# Side-chain replacements in a minibinder against a Moraxella RHS Repeat protein

Target, RHS Repeat from Moraxella: MIKTEKFDLDTHFITIYRNSNEKIIRSVITDLNGIVLQDKLCEYDTSGNKICDCVYDNSQTLVAYREYYSEQDYFGYRDYKLINGKFELLLSTKQEWLIADKKHKFTWYDNQGQFIYYDLFEYDDDIGDMIWQFCYDKDDNMVKPKYLEQYCDYYLKFI

Starting minibinder, 91 residues: MEPVNSPEAKRLYKEIIEALDQIIEVLREIMSNPANRGDPEKQSRAMFLLHRFIASKRAVKKAKGKLTLEEYQRLARRSRKLLKALRAIKR

Predicted structure:
Amino acid sequence: MIKTEKFDLDTHFITIYRNSNEKIIRSVITDLNGIVLQDKLCEYDTSGNKICDCVYDNSQTLVAYREYYSEQDYFGYRDYKLINGKFELLLSTKQEWLIADKKHKFTWYDNQGQFIYYDLFEYDDDIGDMIWQFCYDKDDNMVKPKYLEQYCDYYLKFI
Amino acid sequence: MEPVNSPEAKRLYKEIIEALDQIIEVLREIMSNPANRGDPEKQSRAMFLLHRFIASKRAVKKAKGKLTLEEYQRLARRSRKLLKALRAIKR
């Protein structure tokens, strides 16, 4: 059974659809007049791990997708957008859990696969609460945190 | 210039900062929960939203005393609605 919940976010609405396992399988963002701004379908493997987010326009054409991957020691995703009839890579990420140091490393790569920067999250030893977030360049120098708005497409723009 | 230091404006400013602090805390909780540490979607979404709302809090603090009452009312309403949705979605 699919459960539906709609939220008024003042400038737009978000409607969330969940399957019987409480996983989000679709989200629809509309403006205040009901015009669809984003329609996203979420796909999961048989183990319940997310494998794809697929974004459609008002003509039900796939216009962007996020492909999730998982390896033995790291995981992440790749974002693609339809440009001139071809899906082009926008960015990719790599997430590493550095358990011995109680850190989570989140690395960003551009559309050519080149390193942009990484975020390092440090957690409390006893509670697991996140204490610090730091941003670093390729030489491990601390740099000013910034948004990656030029690399965030349809998925985060409306929240 | 519209009085930006009225008692109502000060109350709304406090309400906005408190709502933003709670939004930030929910996002940090999602990222630090052991059940979510191997979930790239939750980590990515929480991280982008965390950056967004830390910047929003900074901007609101920088604008303290520089907003109209209507602007404070709008920000307080939006912050309440966002916090409610975030707690319900929590993913």

The site lies mostly on the target's strands. Its aromatic residues include Tyr77, Trp97, Phe106, Trp108 and Phe121, with polar Gln95, His104, Asp119 and Gln133 among them and nonpolar Leu156 and Ile159 near the chain's end. Binder helix 2 lies across this surface. Helix 1 meets the target around Tyr123 and Met130, while helix 3 covers target Phe7, Asp8, Leu9 and Asp10.

Each variant is made from and compared with the current lead, initially the starting design. All structures and binding effects here are computed, and confirming them would take experiments.

## 1. p.Ser44Asp

p.Ser44Asp is predicted to weaken binding greatly. In binder helix 2, Ser44 sits against target Tyr77 and Phe106 and hydrogen-bonds to Gln95. The variant cannot be placed reliably, but a likely cost is burying a charged carboxylate among aromatic rings, where a small neutral hydroxyl fits. Serine stays.

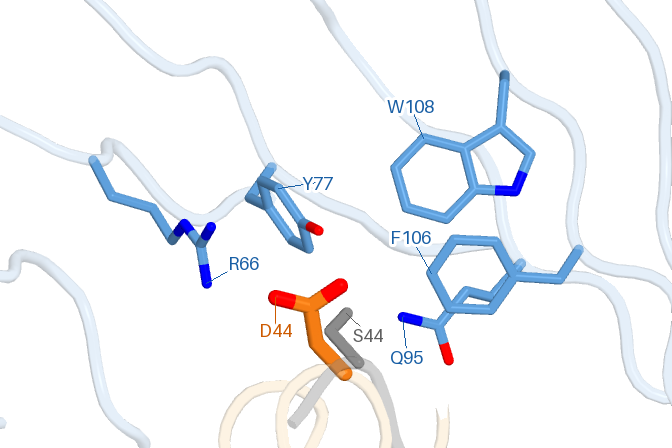
p.Ser44Asp laid onto the current lead's pose, with the old side chain gray, the new one orange and target residues, including Tyr77, Gln95 and Phe106, blue. Only one of the repeated predictions is pictured each time, with dashes for its possible hydrogen bonds; some don't hold up in repeat predictions, and the text doesn't count them.

## 2. p.Leu49Trp

Variant p.Leu49Trp is annotated as affinity-lowering in the prediction. Leu49 of binder helix 2 makes a nonpolar contact with target Ile159. Tryptophan is also hydrophobic, but its broad, rigid ring may not fit the same space. No dependable pose is available to check this, and leucine is kept.

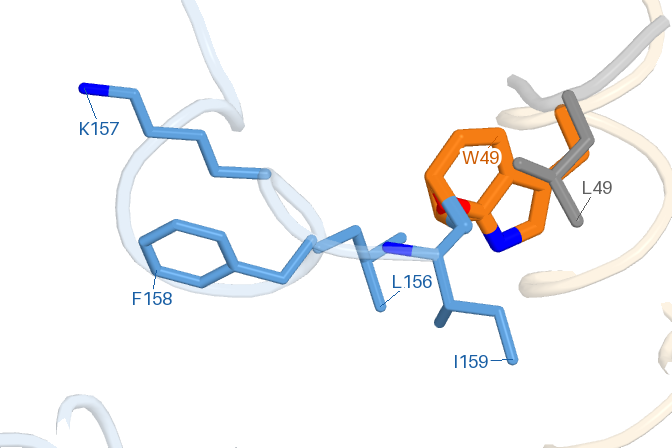
p.Leu49Trp beside target Leu156, Lys157, Phe158 and Ile159.

## 3. p.Gln43Val

Put simply, p.Gln43Val is expected to make this binder stick less tightly. Gln43, in helix 2, rests against target His104 and hydrogen-bonds to it. The variant's placement is uncertain, but valine is shorter and its side chain cannot form that bond, which plausibly explains the loss. Glutamine stays.

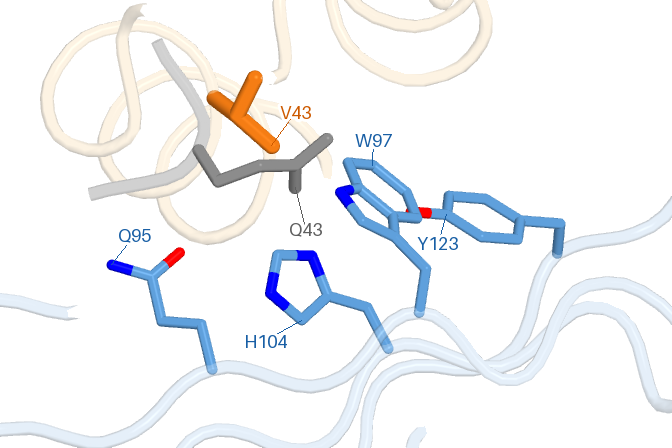
p.Gln43Val with target Gln95, Trp97, His104 and Tyr123.

## 4. p.His51Glu

The computed verdict on p.His51Glu is sharply reduced binding. His51 of binder helix 2 touches and hydrogen-bonds to target Gln133. Glutamate would bring a negative charge near target Asp119, so repulsion is a reasonable inference, although the variant has no trustworthy pose. The replacement is dropped.

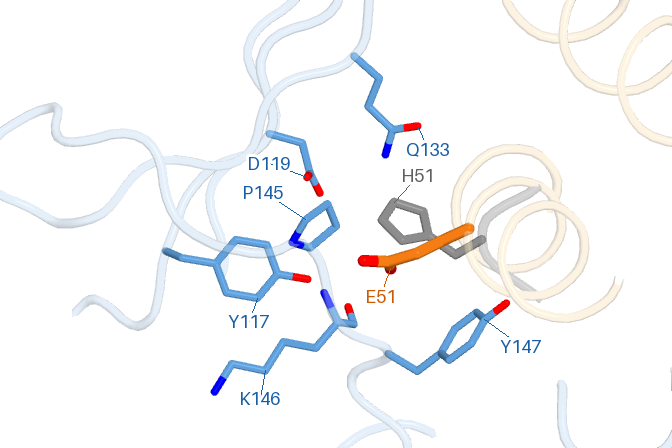
p.His51Glu laid onto the current lead's pose, near target Asp119, Gln133 and Pro145.

## 5. p.Gln43Asn

Prediction: p.Gln43Asn in the binder weakens binding to the target. Asparagine keeps the amide but is a methylene shorter, and its contacts cannot be assigned with confidence. Since valine also loses here, the position probably needs glutamine's reach to meet target His104. The current lead stands.

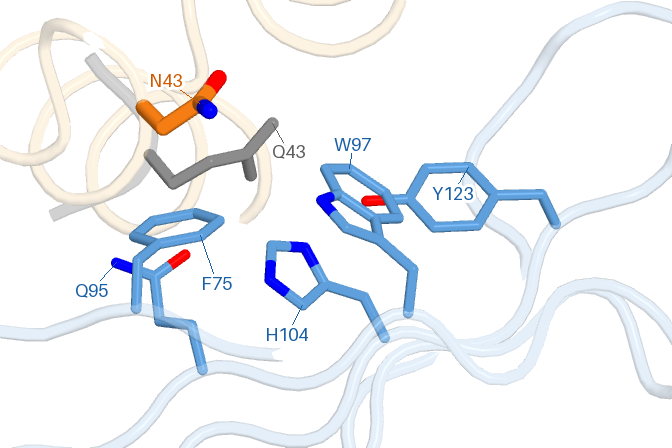
p.Gln43Asn with target Phe75, Gln95, Trp97 and His104.

## 6. p.Met31Phe

p.Met31Phe weakens modelled binding by a large margin. Met31, in binder helix 1, lies against target Phe121, and its backbone hydrogen-bonds to Tyr123. Phenylalanine exchanges a flexible chain for a rigid ring, but without a reliable pose the cause of the loss remains unclear. Methionine is retained.

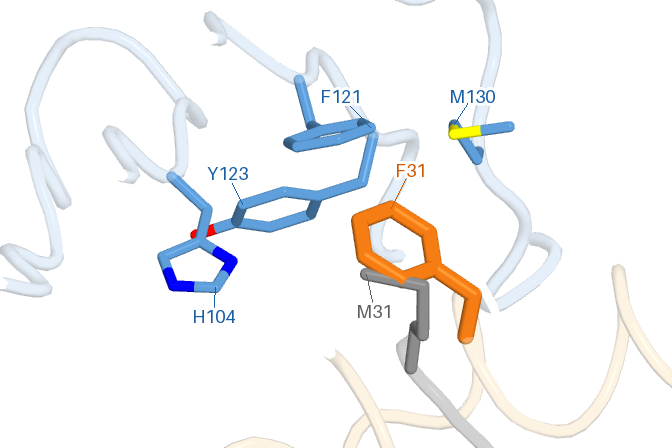
p.Met31Phe among target His104, Phe121, Tyr123 and Met130.

## 7. p.Arg78His

Variant p.Arg78His is annotated as lowering predicted affinity. Arg78 of binder helix 3 forms a salt bridge with target Asp10, whereas the shorter, mostly neutral histidine only grazes Leu9 and Asp10. Hydrogen bonds from binder Pro40 to target Gln95 and from binder Gln43 to target His104 also disappear. The missing charge pair is the likeliest direct cause, and arginine stays.

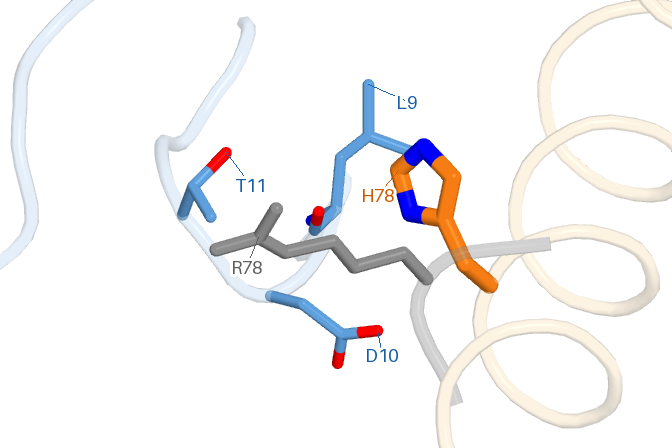
p.Arg78His beside target Leu9, Asp10 and Thr11.

## 8. p.Arg45Met

Put simply, p.Arg45Met is predicted to make this binder stick more tightly. Arg45 in helix 2 holds a positive charge close to target Lys40. Methionine removes that pairing and settles against target Leu156, probably trading repulsion for useful nonpolar contact.

Elsewhere, binder Arg37 and Arg91 gain salt bridges to target Asp101 and Glu5, respectively, while binder Met47 loses contact with target Asp119. This variant becomes the current lead.

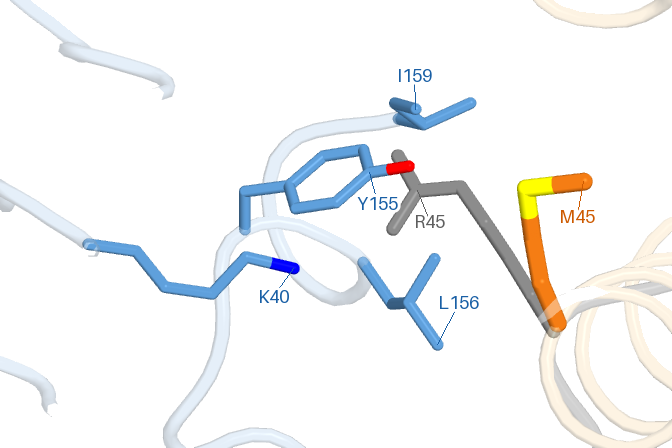
p.Arg45Met with target Lys40, Tyr155, Leu156 and Ile159.

## 9. p.Arg37Gln

The verdict on p.Arg37Gln is reduced binding in the model. From a binder loop, Arg37 lies against target Trp97, makes a backbone hydrogen bond to it and forms a salt bridge with Asp101. Glutamine keeps only the packing with Trp97, which suggests that a long, positive side chain is valuable here. Arginine is kept.

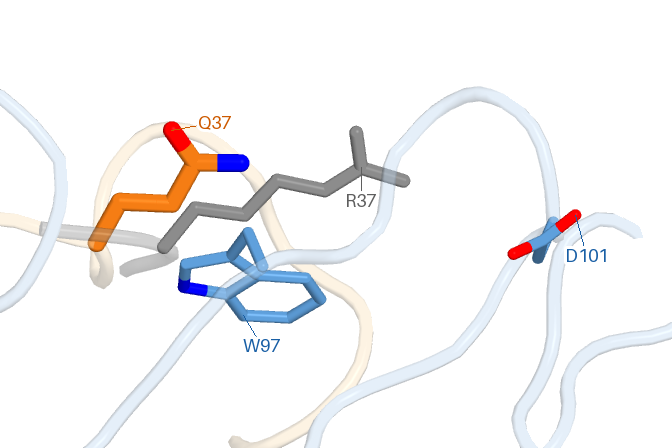
p.Arg37Gln beside target Trp97 and Asp101.

## 10. p.Pro40Ala + p.His51Tyr

Prediction: p.Pro40Ala + p.His51Tyr in the binder strengthens binding to the target. Both positions are in helix 2. In the current lead, Pro40 touches target Tyr68 and Phe75. The smaller alanine keeps these and adds Gly76, Tyr77 and a backbone hydrogen bond to Gln95, perhaps because the helix can sit closer.

Binder His51, in that same lead, hydrogen-bonds to target Asp119 and touches Pro145 and Leu148. Tyrosine bonds to both Asp119 and Gln133 and lies against Phe121, as suits an aromatic ring tipped with a hydroxyl. Neither replacement is tested alone, so the gain belongs to the pair, and both are carried forward.

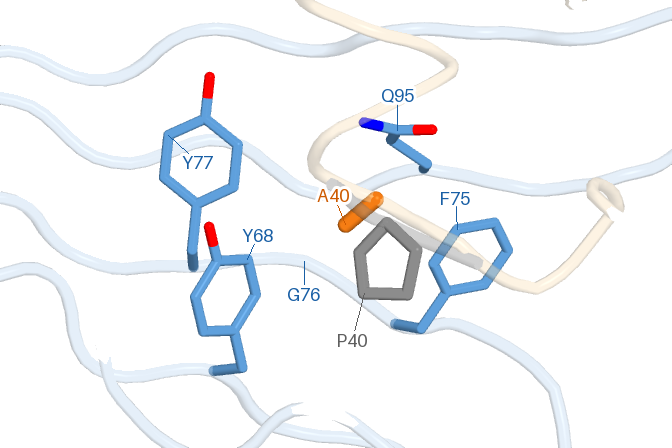
p.Pro40Ala with target Tyr68, Phe75, Gly76, Tyr77 and Gln95.

## 11. p.Ser32Arg

p.Ser32Arg has essentially no effect on predicted binding. At this position in binder helix 1, serine and arginine both rest against target Tyr123. The added charge finds no salt bridge, although target Asp129 is nearby, and the replacement is not adopted.

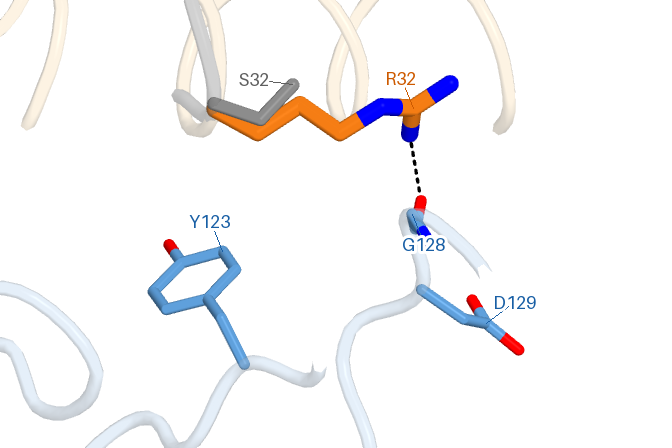
p.Ser32Arg near target Tyr123, Gly128 and Asp129.

## 12. p.Lys84Ile

Variant p.Lys84Ile is annotated as roughly affinity-preserving in the prediction. Lys84 of binder helix 3 only brushes target Phe7, and isoleucine makes no consistent contact. Extra hydrophobicity seems to offer little where the side chain does not engage the target. Lysine stays.

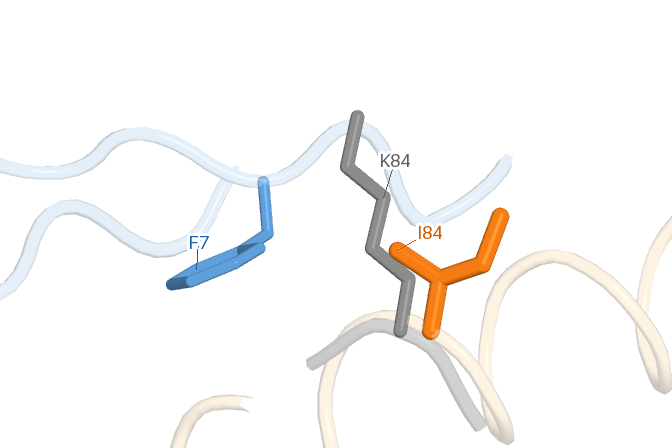
p.Lys84Ile and target Phe7.

## 13. p.Leu82Lys

Put simply, p.Leu82Lys is expected to make this binder hold the target more tightly. In helix 3, lysine touches target Leu9 and Ile159 just as leucine does, presumably through its hydrocarbon stem. Elsewhere, binder Arg28 and Leu50 gain contact with target Met130, and binder Tyr51 with target Pro145.

The local contacts do not explain the gain. A positive charge may suit the acidic stretch around target Asp8 and Asp10, but no new salt bridge appears. The variant becomes the current lead.

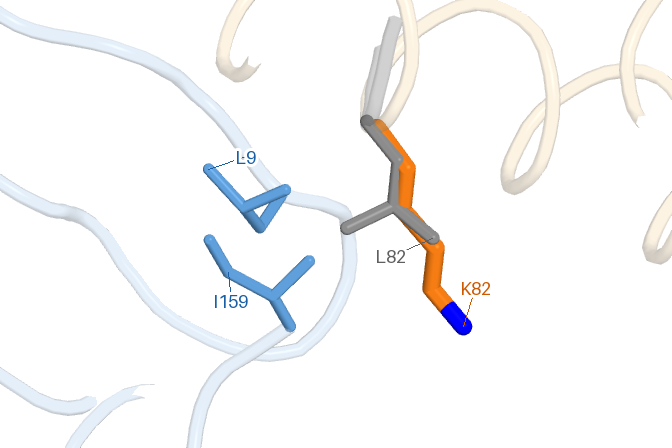
p.Leu82Lys with target Leu9 and Ile159.

## 14. p.Met31Trp + p.Ile89Tyr

The computed verdict on p.Met31Trp + p.Ile89Tyr is essentially unchanged binding. In binder helix 1, Met31 contacts target Phe106, Phe121 and Met130, whereas tryptophan meets Trp97 and Tyr123. In helix 3, Ile89 scarcely reaches target Arg18 and Ile159, while tyrosine rests on Ile24 and Ile159. Helix 2 contacts also shift, and binder Ser44 loses its hydrogen bond to target Gln95.

The replacements could each be neutral or could offset one another, and neither is kept. Tolerance of tryptophan in this pair cautions against blaming size alone for the phenylalanine result at position 31.

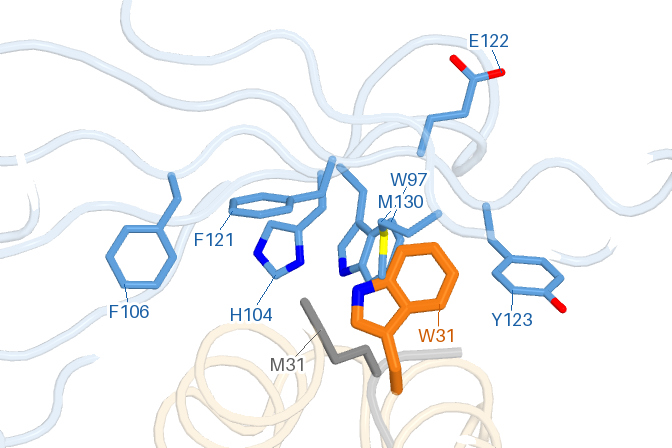
p.Met31Trp among target Trp97, Phe106, Phe121, Tyr123 and Met130.

## 15. p.Arg28Glu

Prediction: p.Arg28Glu in the binder leaves binding about as it is. Arg28 of helix 1 touches target Met130 and hydrogen-bonds to its backbone, while glutamate has no lasting contact. Since even a charge reversal is tolerated, these interactions probably contribute little. The current lead is unchanged.

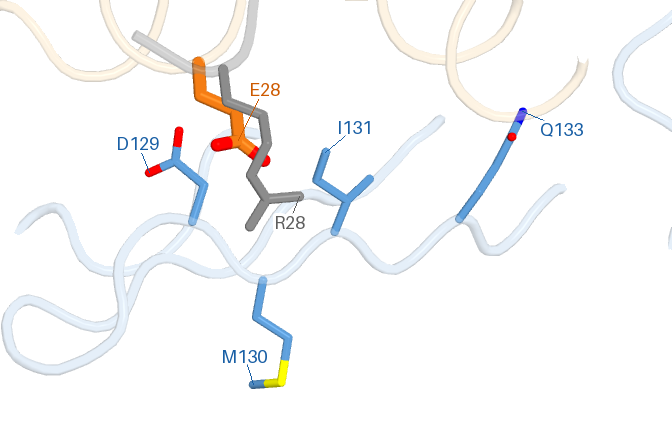
p.Arg28Glu near target Asp129, Met130, Ile131 and Gln133.

## 16. p.Arg52Ile

p.Arg52Ile has no clear effect on modelled binding. Arg52 in binder helix 2 lies against target Leu156 and hydrogen-bonds to the backbone of Ile159, whereas isoleucine merely skims Glu149. Binder Ile89 gains contact with target Ile16, and binder Phe48 loses target Cys152. The arginine's hydrogen bond appears dispensable, but the replacement brings no advantage and is not kept.

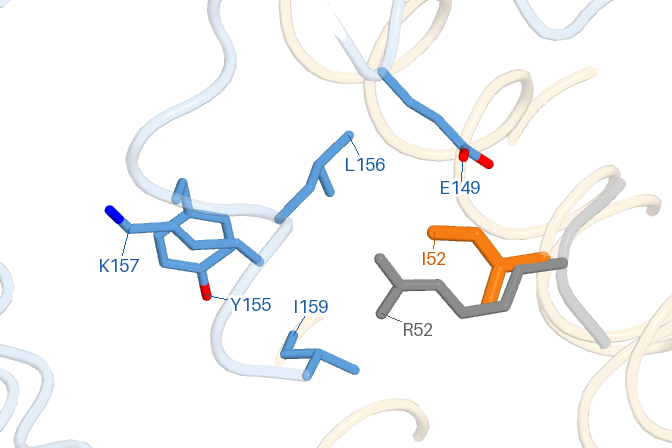
p.Arg52Ile with target Glu149, Leu156 and Ile159.

## 17. p.Ala85Tyr

Variant p.Ala85Tyr is annotated as affinity-enhancing in the prediction. Ala85 of binder helix 3 touches target Phe7 and Leu9. Tyrosine keeps Phe7 and gives up Leu9 for Ile14 and Ile159, while neighbouring binder Lys84 also settles against Phe7. The ring probably covers a hydrophobic patch that alanine is too small to span. This replacement is carried forward.

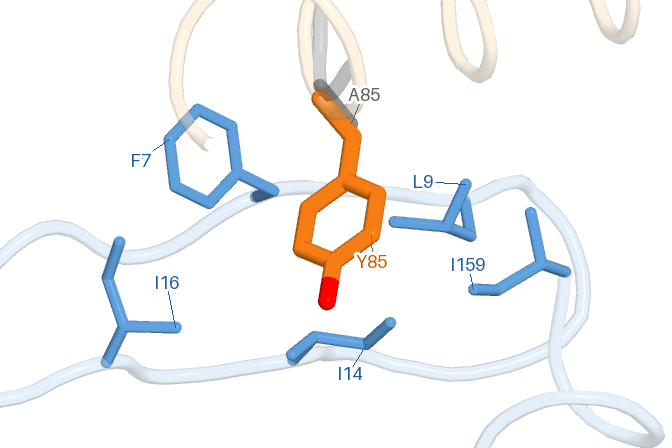
p.Ala85Tyr among target Phe7, Leu9, Ile14, Ile16 and Ile159.

## The final design and what the target favors

The best design overall carries p.Pro40Ala + p.Arg45Met + p.His51Tyr + p.Leu82Lys + p.Ala85Tyr. Its predicted binding is far better than that of the starting design, and its interface is modelled with confidence.

Final sequence: MEPVNSPEAKRLYKEIIEALDQIIEVLREIMSNPANRGDAEKQSMAMFLLYRFIASKRAVKKAKGKLTLEEYQRLARRSRKKLKYLRAIKR

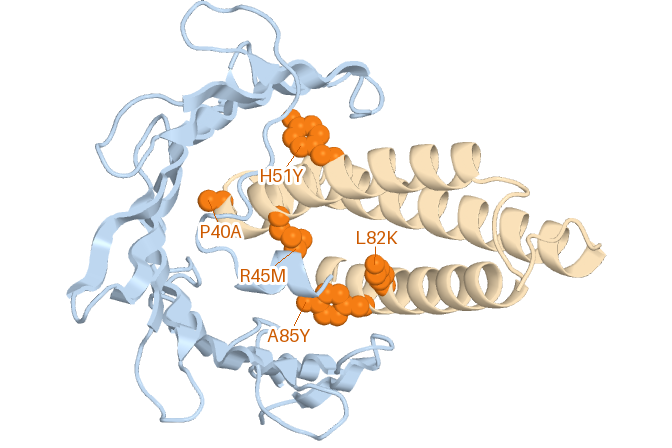
The whole final complex, with the target pale blue, the binder pale orange and side chains that differ from the start as orange spheres.

The predictions favor a binder whose helix 2 combines nonpolar packing with well-placed polar groups. Small, neutral Ser44 bonds to target Tyr77 and Gln95, and Gln43 reaches target His104. Binder Met45 and Leu49 cover the patch formed by target Leu156 and Ile159. Small Ala40 and aromatic, hydrogen-bonding Tyr51 are favored as a pair. Binder Met47 and Phe48 both sit on target Trp108, though no variant tests them.

Around this core, the predictions favor methionine at binder position 31, lysine over leucine at 82 and a tyrosine ring at 85. They also favor positive side chains facing the target's acidic loops: binder Arg37 at Asp101, and binder Arg78, alongside the untested Arg77 and Lys81, at Asp10. Binder positions 28, 32, 52 and 84 tolerate the replacements tried, so a visible contact is not always an important one.

The changes to avoid, on these predictions, are above all an acidic residue at binder position 44 or 51 and phenylalanine at 31. Also disfavored are a shorter side chain at 43, tryptophan at 49, loss of the salt bridges at 37 or 78, and a positive charge at 45 beside target Lys40.